# An antibody Fv at the strand and helix of a ThiS family protein

The binder covered a patch of a bacterial ThiS family protein where a short strand and the loop after it lie beside a helix. The strand and loop offered acidic side chains and exposed backbone, while the helix presented arginines among hydrophobic and polar groups.

Target sequence: MRINLKSNYLLLGSINIDSIDLDVAEITLKELVRIISNRSTTSASLEYLNSDGTKLQPVFEVHVNGRILDLCENGVDTVLRDRDTVDFYLEPPYGG

Starting Fv: VH: QVQLKESGPDLVQPSQTLSLTCTVSGFSLTDYPVHWVRQPPGKGLEWVGTLFIDGDTSYNSALKSRLSISRDTSKNQVFLKLSSLETEDTAMYYCTRDITNGNIILGASYWGQGTSVTVSS VL: DIQMTQTTSSLSASLGDRVTFSCRASQDVDDQLNWYQQKPDGTVKLLIFYASIKPSGVPSRFSGSGSGTDYSLTIANLEQEDFATYFCQQTYNGEPTFGSGTKLEIK

Predicted starting complex, target first:
């Protein structure tokens, strides 16, 4: 499976990556953001999930295939499919 | 189809240098890390080292002074060299590919069949 | 160096049983915990990575759980091919370490 990544910030610190390849049948958004947090190359790692891992921290806005996560029925438990695109925004992009 | 195959001598003497080759197909060494893992007879698995996609390496700290991992990307080959061999280096040696792309160790998803190495005088 | 402890060296079970394997890390590994199966012929397979994620082709009867220092692998409805040795592995600090393994034997 390949997941396409877009962001308004350096998603993995100074490393510019536009996809993650994984040999899995499915992965949730929660699982993806945990893997992304682990792959950070900056000393200021971003914590995407709240302390109990049930939702995104408020500073993040995430879209799955152009649809804001608030409109996705399962939130961070949204199942991703091969070639899905996940867009990450830090501090809503339109205010910036 | 992803495949990895180890090759090298099956019997070596103490103090010599072990040289193993891992030949890969179905992926590029510039896309996925390769890990070397060994298993002494009747014992558990031990990570030996990792070759990353940029040619950097990470080594088991206990082996680091005797260990070199390198590649020939054009031949799809990864090399393991372990110098000053001891009988404790007797093991099955596996080469493996990580489950994910990039400079990370996430998990070894593809394994070669392994090659048996005996260090004996 | 992070030590991985599998205190049980062997388990006995029957076909159709549910079994659980335990693994303890010497420190919090932030869910960077894998499970491998090694069959008697030496074949090794990644069953679980990142504590709970299954690679493609791993049967639904396998599941991983846990957090912090304590992790588990569960096999529901044991089948003949499941009698093997199971290793946990942490990947937290860039020097992966394995547990000593737990052998699953037929009862």
């Amino acid at each position: 499976m390949r997941i396409n990544l877009k962001s308004n910030y350096l998603l993995l610190g100074s490393i510019n990556i536009d996809s993650i390849d994984l040999d899995v049948a499915e992965i949730t958004l929660k699982e993806l953001v945990r893997i992304i947090s682990n792959r950070s190359t900056t000393s200021a790692s971003l914590e995407y999930l709240n302390s109990d891992g049930t939702k995104l921290q408020p500073v993040f806005e995430v879209h799955v295939n152009g649809r804001i996560l608030d409109l996705c029925e399962n939130g961070v438990d949204t199942v991703l499919r091969d070639r899905d695109t996940v867009d990450f925004y830090l501090e809503p992009p339109y205010g910036g | 189809q992803v495949q990895l195959k180890e090759s090298g001598p099956d019997l070596v003497q103490p103090s010599q240098t072990l040289s193993l080759t891992c030949t890969v197909s179905g992926f590029s060494l510039t896309d996925y890390p390769v890990h070397w893992v060994r298993q002494p007879p009747g014992k558990g698995l031990e990570w030996v080292g990792t070759l990353f996609i940029d040619g950097d390496t990470s080594y088991n700290s206990a082996l680091k002074s005797r260990l070199s991992i390198s590649r020939d990307t054009s031949k799809n080959q990864v090399f393991l060299k372990l110098s000053s061999l001891e009988t404790e280096d007797t093991a099955m040696y596996y080469c493996t590919r990580d489950i994910t792309n990039g400079n990370i160790i996430l998990g070894a998803s593809y394994w070669g069949q392994g090659t048996s190495v005996t260090v004996s005088s | 160096d992070i030590q991985m402890t599998q205190t049980t060296s062997s388990l006995s079970a029957s076909l159709g049983d549910r079994v659980t394997f335990s693994c303890r890390a010497s420190q919090d590994v932030d869910d960077q915990l894998n499970w491998y199966q090694q069959k008697p012929d030496g074949t090794v397979k990644l069953l679980i990575f990142y504590a709970s994620i299954k690679p493609s082709g791993v049967p639904s009867r396998f599941s991983g759980s846990g957090s912090g220092t304590d992790y588990s692998l569960t096999i529901a409805n044991l089948e003949q091919e499941d009698f093997a040795t199971y290793f946990c592995q942490q990947t937290y600090n860039g020097e992966p370490t394995f547990g000593s393994g737990t052998k699953l034997e037929i009862k």

All structures were modeled and all outcomes computed, so every effect on binding is a prediction, not a measurement. H: and L: mark the binder's heavy and light chains, unprefixed residues belong to the target, and numbering runs sequentially along each chain.

In the starting model, CDR-H3 followed D21 and L22, with H:R97 forming a salt bridge to D23. The light chain lay against helix residues E31, R34, I35 and N38. Each mutant was built on, and compared with, the baseline, meaning the best design up to that point.

## CDR-H1 and the light-chain loops

H:Y32F/L:D31K underperformed the starting design in silico. In CDR-H1, the phenylalanine packed against D21, which the tyrosine had only grazed. In CDR-L1, the aspartate had formed a salt bridge with R34, whereas the lysine found no stable partner. Reversing the charge beside an arginine was the likelier cause.

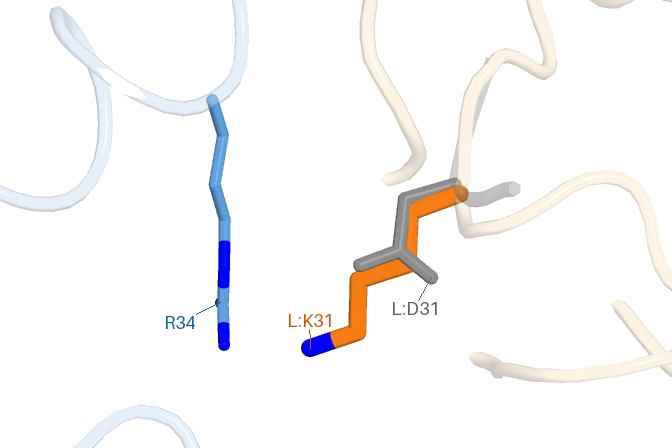
L:D31K is shown beside target R34, with the old side chain gray, the new one orange and the target's residues blue. Here and below, any dashes link polar atoms that lie close in one sampled model; a bond that most other predictions lack is treated as absent in the text.

H:Y32L/L:Y50E left predicted affinity about unchanged. H:L32 made no lasting contact. In CDR-L2, the glutamate gave up tyrosine's packing on R34 and hydrogen bond to its backbone, but still touched I35 and paired with R39. The new salt bridge may have offset the lost aromatic contact.

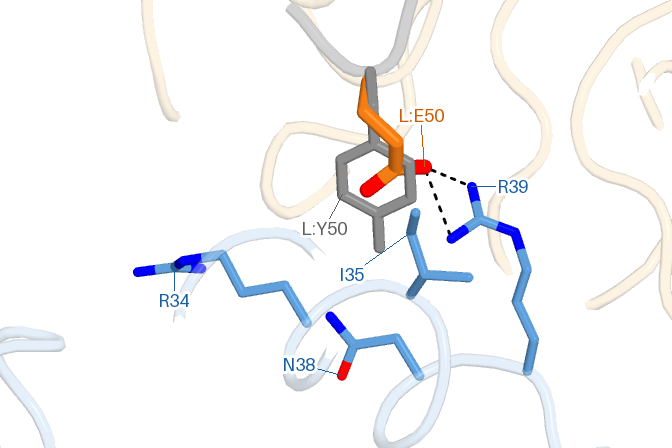
L:Y50E is shown with target R34, I35, N38 and R39.

## The heavy chain along the strand and loop

The calculation strongly disfavored H:T100Q/H:N101L. The original CDR-H3 residues had each hydrogen-bonded to the D21 backbone and to R39. The mutant could not be placed on the target with confidence, so its contacts were unknown. Lengthening one polar side chain and making its neighbor hydrophobic may have disrupted the fit along the strand.

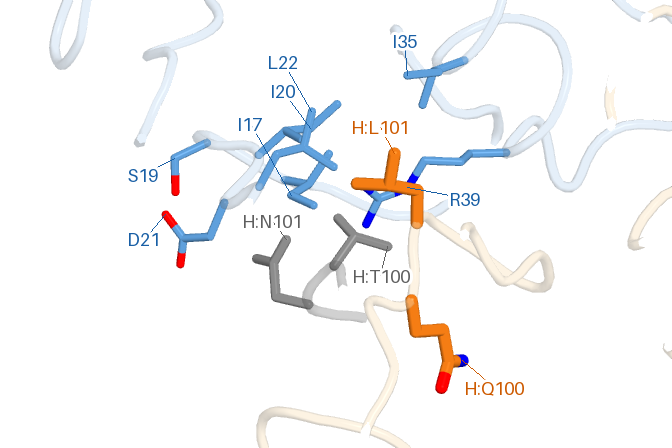
H:T100Q/H:N101L is laid onto the earlier design's pose, near target I20, D21, L22 and R39.

Predicted affinity fell with H:I99H/H:N101R. The histidine kept isoleucine's packing on D23, adding contact with L22 and a hydrogen bond to the D23 backbone. The arginine left D21 for D18 and S19, and came close to the like-charged R2. Its salt bridge with D18 apparently could not replace asparagine's hold on the strand.

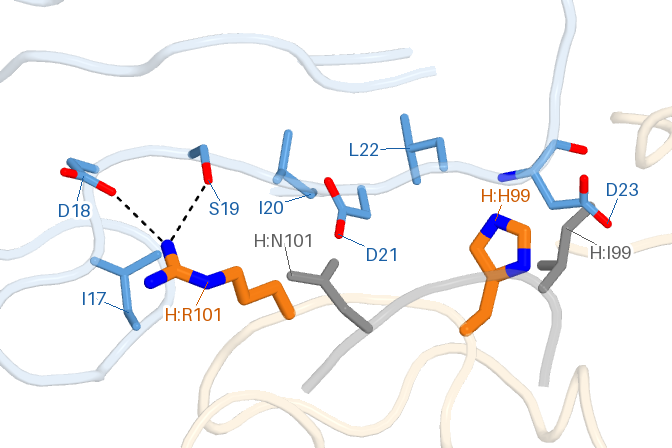
H:I99H/H:N101R is shown with target D18, S19, D21, L22 and D23.

H:L106Y/H:S109K/L:I53L was inferior by the score. H:Y106 reached I35 and N38, where leucine had merely brushed L22, and H:K109 gained a salt bridge with D23. L:L53 kept the packing on E31. However, H:T100 lost its bond to the D21 backbone and H:N101 its packing there, suggesting that the larger side chains displaced CDR-H3.

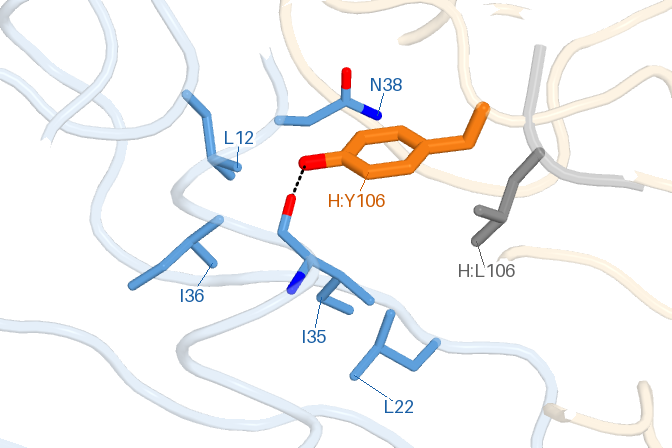
H:L106Y is shown with target L22, I35 and N38.

H:Y32R/H:I99V outperformed the starting design in silico and became the baseline. Unlike the tyrosine, H:R32 formed a salt bridge with D23. The smaller H:V99 kept its packing on D23 and added a backbone-to-backbone hydrogen bond, while H:S109 also engaged that aspartate. Charge pairing and a closer fit could each have helped, despite lost bonds from H:Y110 and L:S56 to D23.

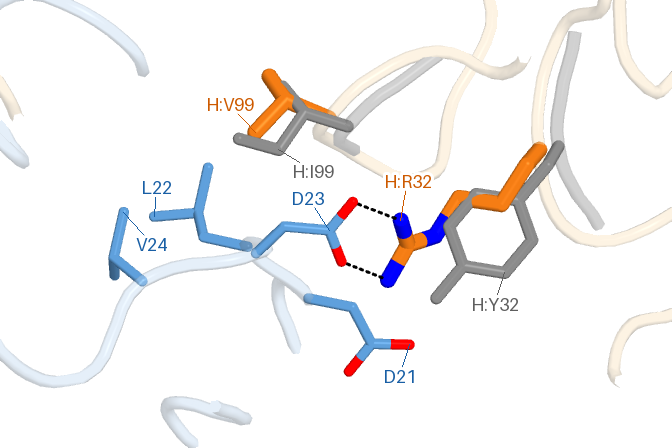
H:Y32R/H:I99V is shown with target D21, L22, D23 and V24.

## CDR-H3 and CDR-L2 across the patch

Predicted affinity fell sharply with H:N101K/L:Y50G. The lysine stayed against D21, bonding backbone to backbone, but lost asparagine's side-chain bond there and its contacts with I20 and R39. Glycine removed the ring that had covered R34, I35 and N38 and supplied nothing in return. Either loss could have been costly.

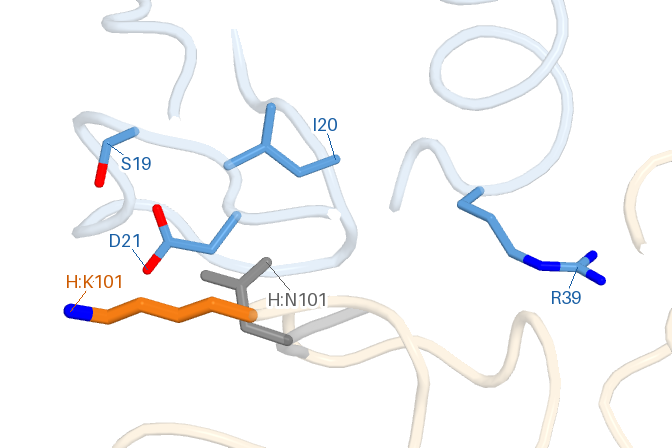
H:N101K is shown with target S19, I20, D21 and R39.

H:R32S/H:G102L was level with the baseline by the score. Serine gave up the D23 salt bridge, while leucine packed on I20 from a position where glycine had only skimmed R39. A hydrophobic gain may have balanced an electrostatic loss, or both effects may have been small.

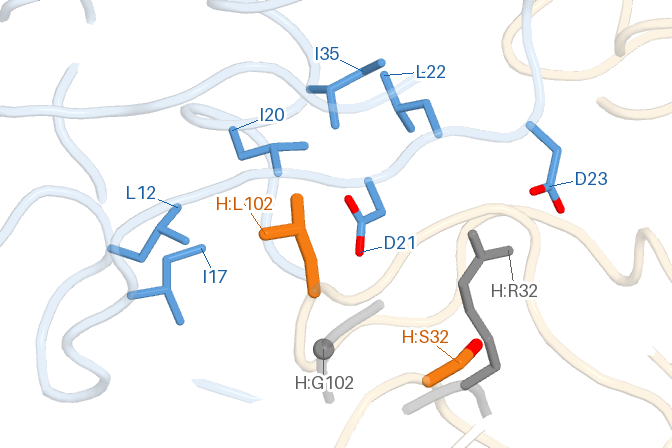
H:R32S/H:G102L is shown with target I17, I20, D21 and D23.

The calculation neither favored nor disfavored H:T100L/L:S56G. Leucine traded threonine's bond to the D21 backbone for packing on L22. Glycine lost serine's contacts with V24 and A25 but kept the main-chain bond to D23, which needs no side chain. A salt bridge from L:D30 to R34 also disappeared, with no evident net cost.

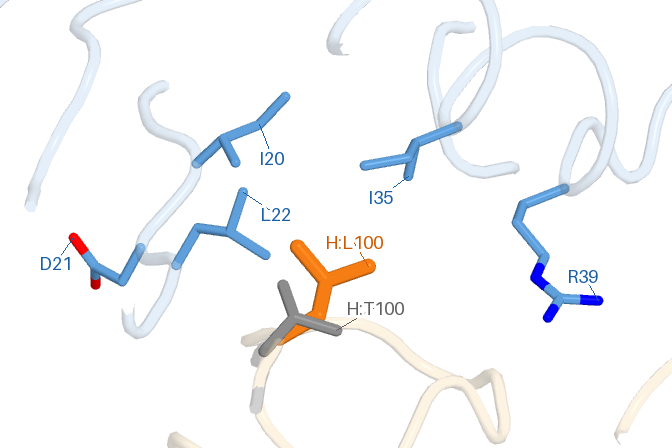
H:T100L is shown with target I20, D21, L22 and R39.

H:Y110N/L:I53A underperformed in silico. H:110 only grazed D23, before and after. Alanine, however, was too short to preserve isoleucine's packing on E31. That was the clearest loss, although removing the tyrosine ring might also have reduced support for CDR-H3.

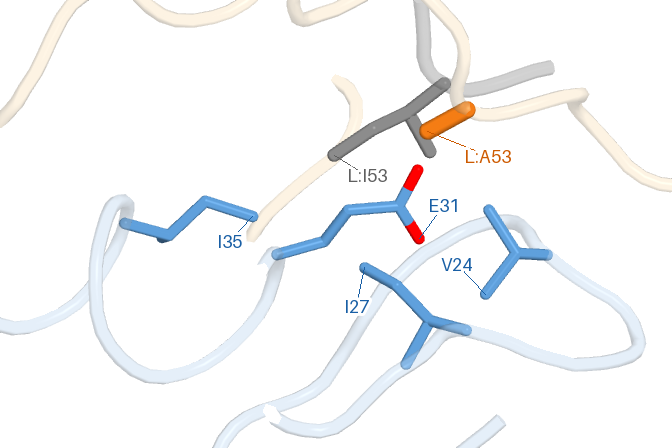
L:I53A is shown with target V24, I27, E31 and I35.

Predicted affinity held steady with H:T100N/L:S52D. The asparagine bonded to R39 instead of the D21 backbone, and H:R32 gained a salt bridge with D21. L:D52 put a negative charge near E31, which serine had scarcely touched. Any repulsion was apparently mild or compensated.

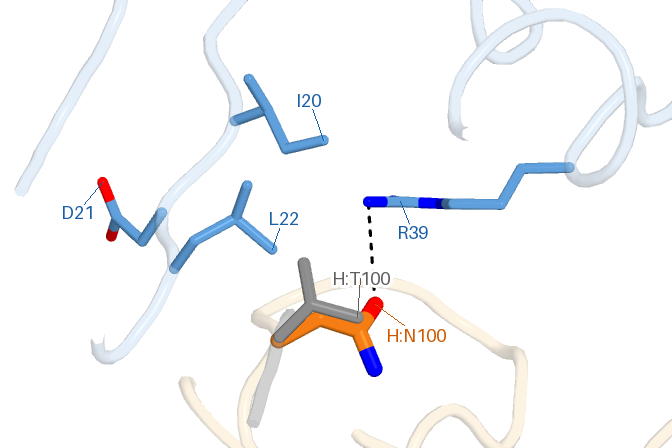
H:T100N is shown with target D21, L22 and R39.

H:N101S/L:S56D matched the baseline in silico. H:S101 lost the contacts with I20 and R39 but, like asparagine, packed on D21 and bonded to its backbone. L:D56 dropped the hydrogen bonds to V24 and A25, yet kept V24 packing and the main-chain link to D23. A small polar residue seemed sufficient at H:101.

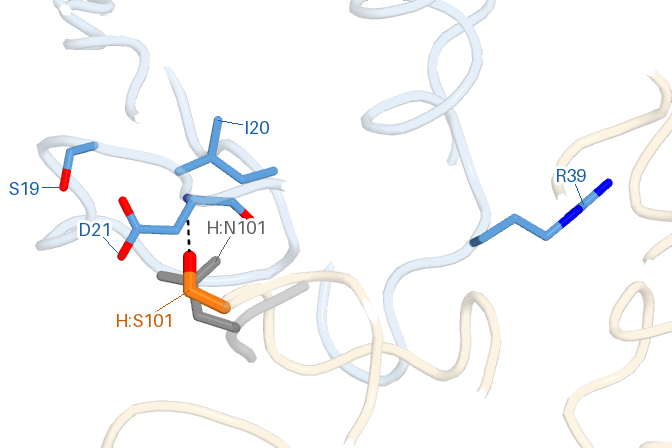
H:N101S is shown with target S19, I20, D21 and R39.

## The helix face and neighboring contacts

H:I104L/H:L106D/H:Y110L made no clear difference to predicted affinity. H:L104 added N38 to the existing packing on R39, H:D106 exchanged I35 packing for a salt bridge with R39, and H:L110 lost a marginal contact with D23. Bonds from H:T100 to the D21 backbone and L:Y50 to the R34 backbone disappeared, perhaps canceling the gains.

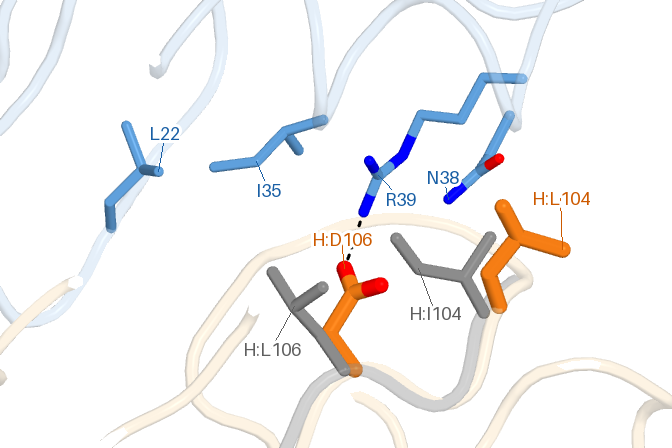
H:I104L/H:L106D is shown with target I35, N38 and R39.

H:N101Y/L:Y50W/L:K54D was far inferior by the score. H:Y101 lay against R39 and no longer held I20 or D21. L:W50 covered the same helix residues as tyrosine, without its bond to the R34 backbone, and L:54 remained peripheral to V24. Loss of the strand contact was a plausible cause, though tryptophan's bulk or the charge reversal could have contributed.

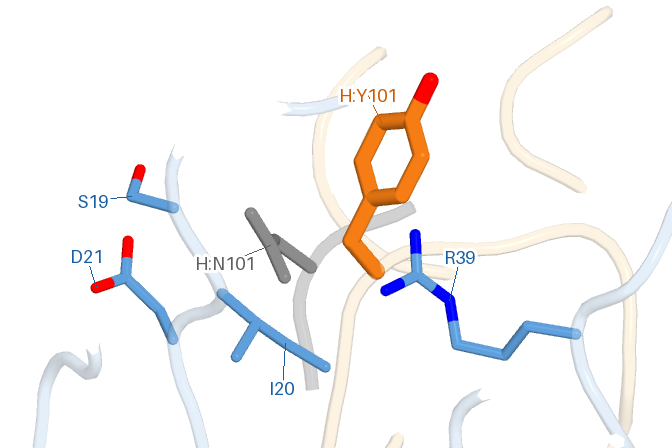
H:N101Y is shown with target S19, I20, D21 and R39.

H:R32H/L:D31N underperformed by a wide margin in silico. Histidine lost the D23 salt bridge and only brushed D21. The neutral L:N31 let go of R34, as did neighboring L:D30. Because an earlier mutant had tolerated losing H:R32, the loss of acidic partners for R34 was the stronger suspect.

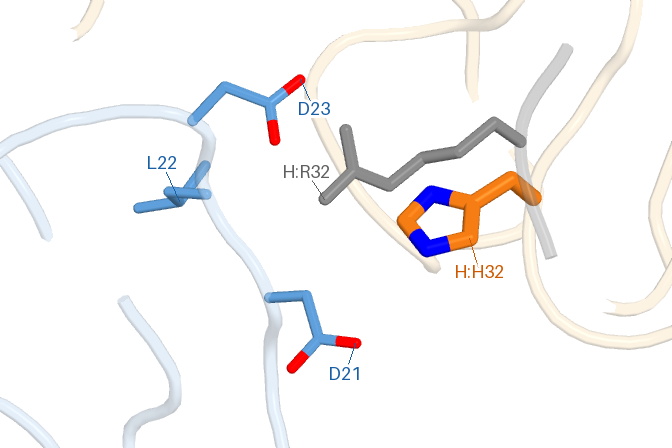
H:R32H is shown with target D21, L22 and D23.

Predicted affinity rose with H:G102L/H:I104S, which became the baseline. Leucine packed on both I20 and R39, far more than glycine had offered, and serine retained isoleucine's contact with R39. H:I105, H:L106 and L:Q32 also engaged that arginine. Adding bulk at one position while trimming it nearby may have let the loop close around R39, but neither substitution was tested alone.

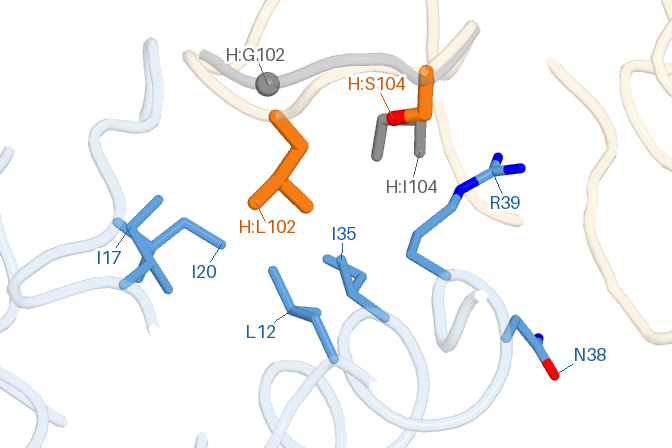
H:G102L/H:I104S is shown with target I17, I20, N38 and R39.

The calculation favored L:Q32N/L:Y50F/L:P55V, and it was carried forward. The shorter L:N32 hydrogen-bonded to N38 as well as R39. L:F50 packed on R34, I35 and N38, so tyrosine's hydroxyl bonds appeared dispensable. L:V55, like proline, hardly touched D23 and V24. The L:T91 backbone gained a bond to R39, and L:S56 regained one to the D23 backbone. The improvement could not be assigned to a single substitution.

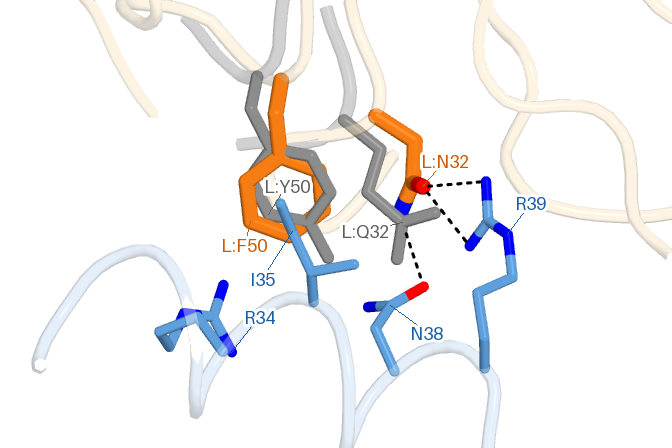
L:Q32N/L:Y50F is shown with target R34, I35, N38 and R39.

## The whole interface

The best design combined H:Y32R/H:I99V/H:G102L/H:I104S with L:Q32N/L:Y50F/L:P55V. Its predicted affinity was far above that of the starting design, and its interface was modeled with confidence.

Final Fv: VH: QVQLKESGPDLVQPSQTLSLTCTVSGFSLTDRPVHWVRQPPGKGLEWVGTLFIDGDTSYNSALKSRLSISRDTSKNQVFLKLSSLETEDTAMYYCTRDVTNLNSILGASYWGQGTSVTVSS VL: DIQMTQTTSSLSASLGDRVTFSCRASQDVDDNLNWYQQKPDGTVKLLIFFASIKVSGVPSRFSGSGSGTDYSLTIANLEQEDFATYFCQQTYNGEPTFGSGTKLEIK

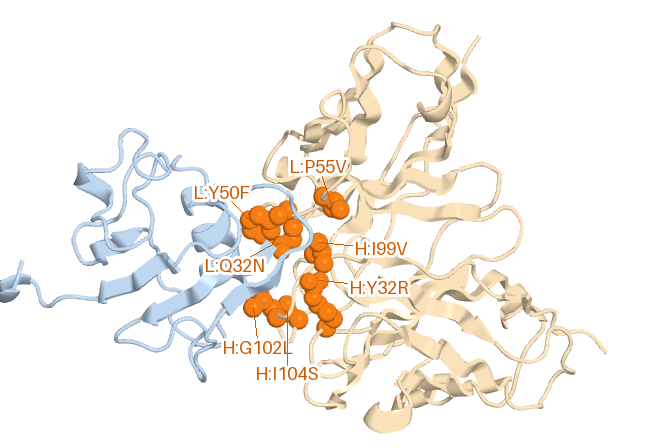
The final complex is shown with the target pale blue, the binder pale orange and side chains that differ from the start as orange spheres.

Every mutant combined substitutions, so preferences at individual positions remained inferences. Along the strand, the predictions favored a small polar residue at H:101, asparagine or serine, able to bond to the D21 backbone. Around D23, they favored arginines at H:32 and H:97 with a compact valine at H:99, although H:R32 was not indispensable. Leucine at H:102, paired with a small residue at H:104, suited the surface between I20 and R39.

On the helix, they favored an acid at L:31 for R34, a short amide at L:32 for N38 and R39, phenylalanine at L:50 over I35, and enough hydrophobic bulk at L:53 to reach E31. H:100 and L:56 accepted varied side chains.

The changes to avoid, by these predictions, were a long or hydrophobic residue at H:101, removal of the negative charge at L:31, and truncation of L:50 or L:53. New salt bridges did not rescue mutants whose CDR-H3 had lost its hold on the strand.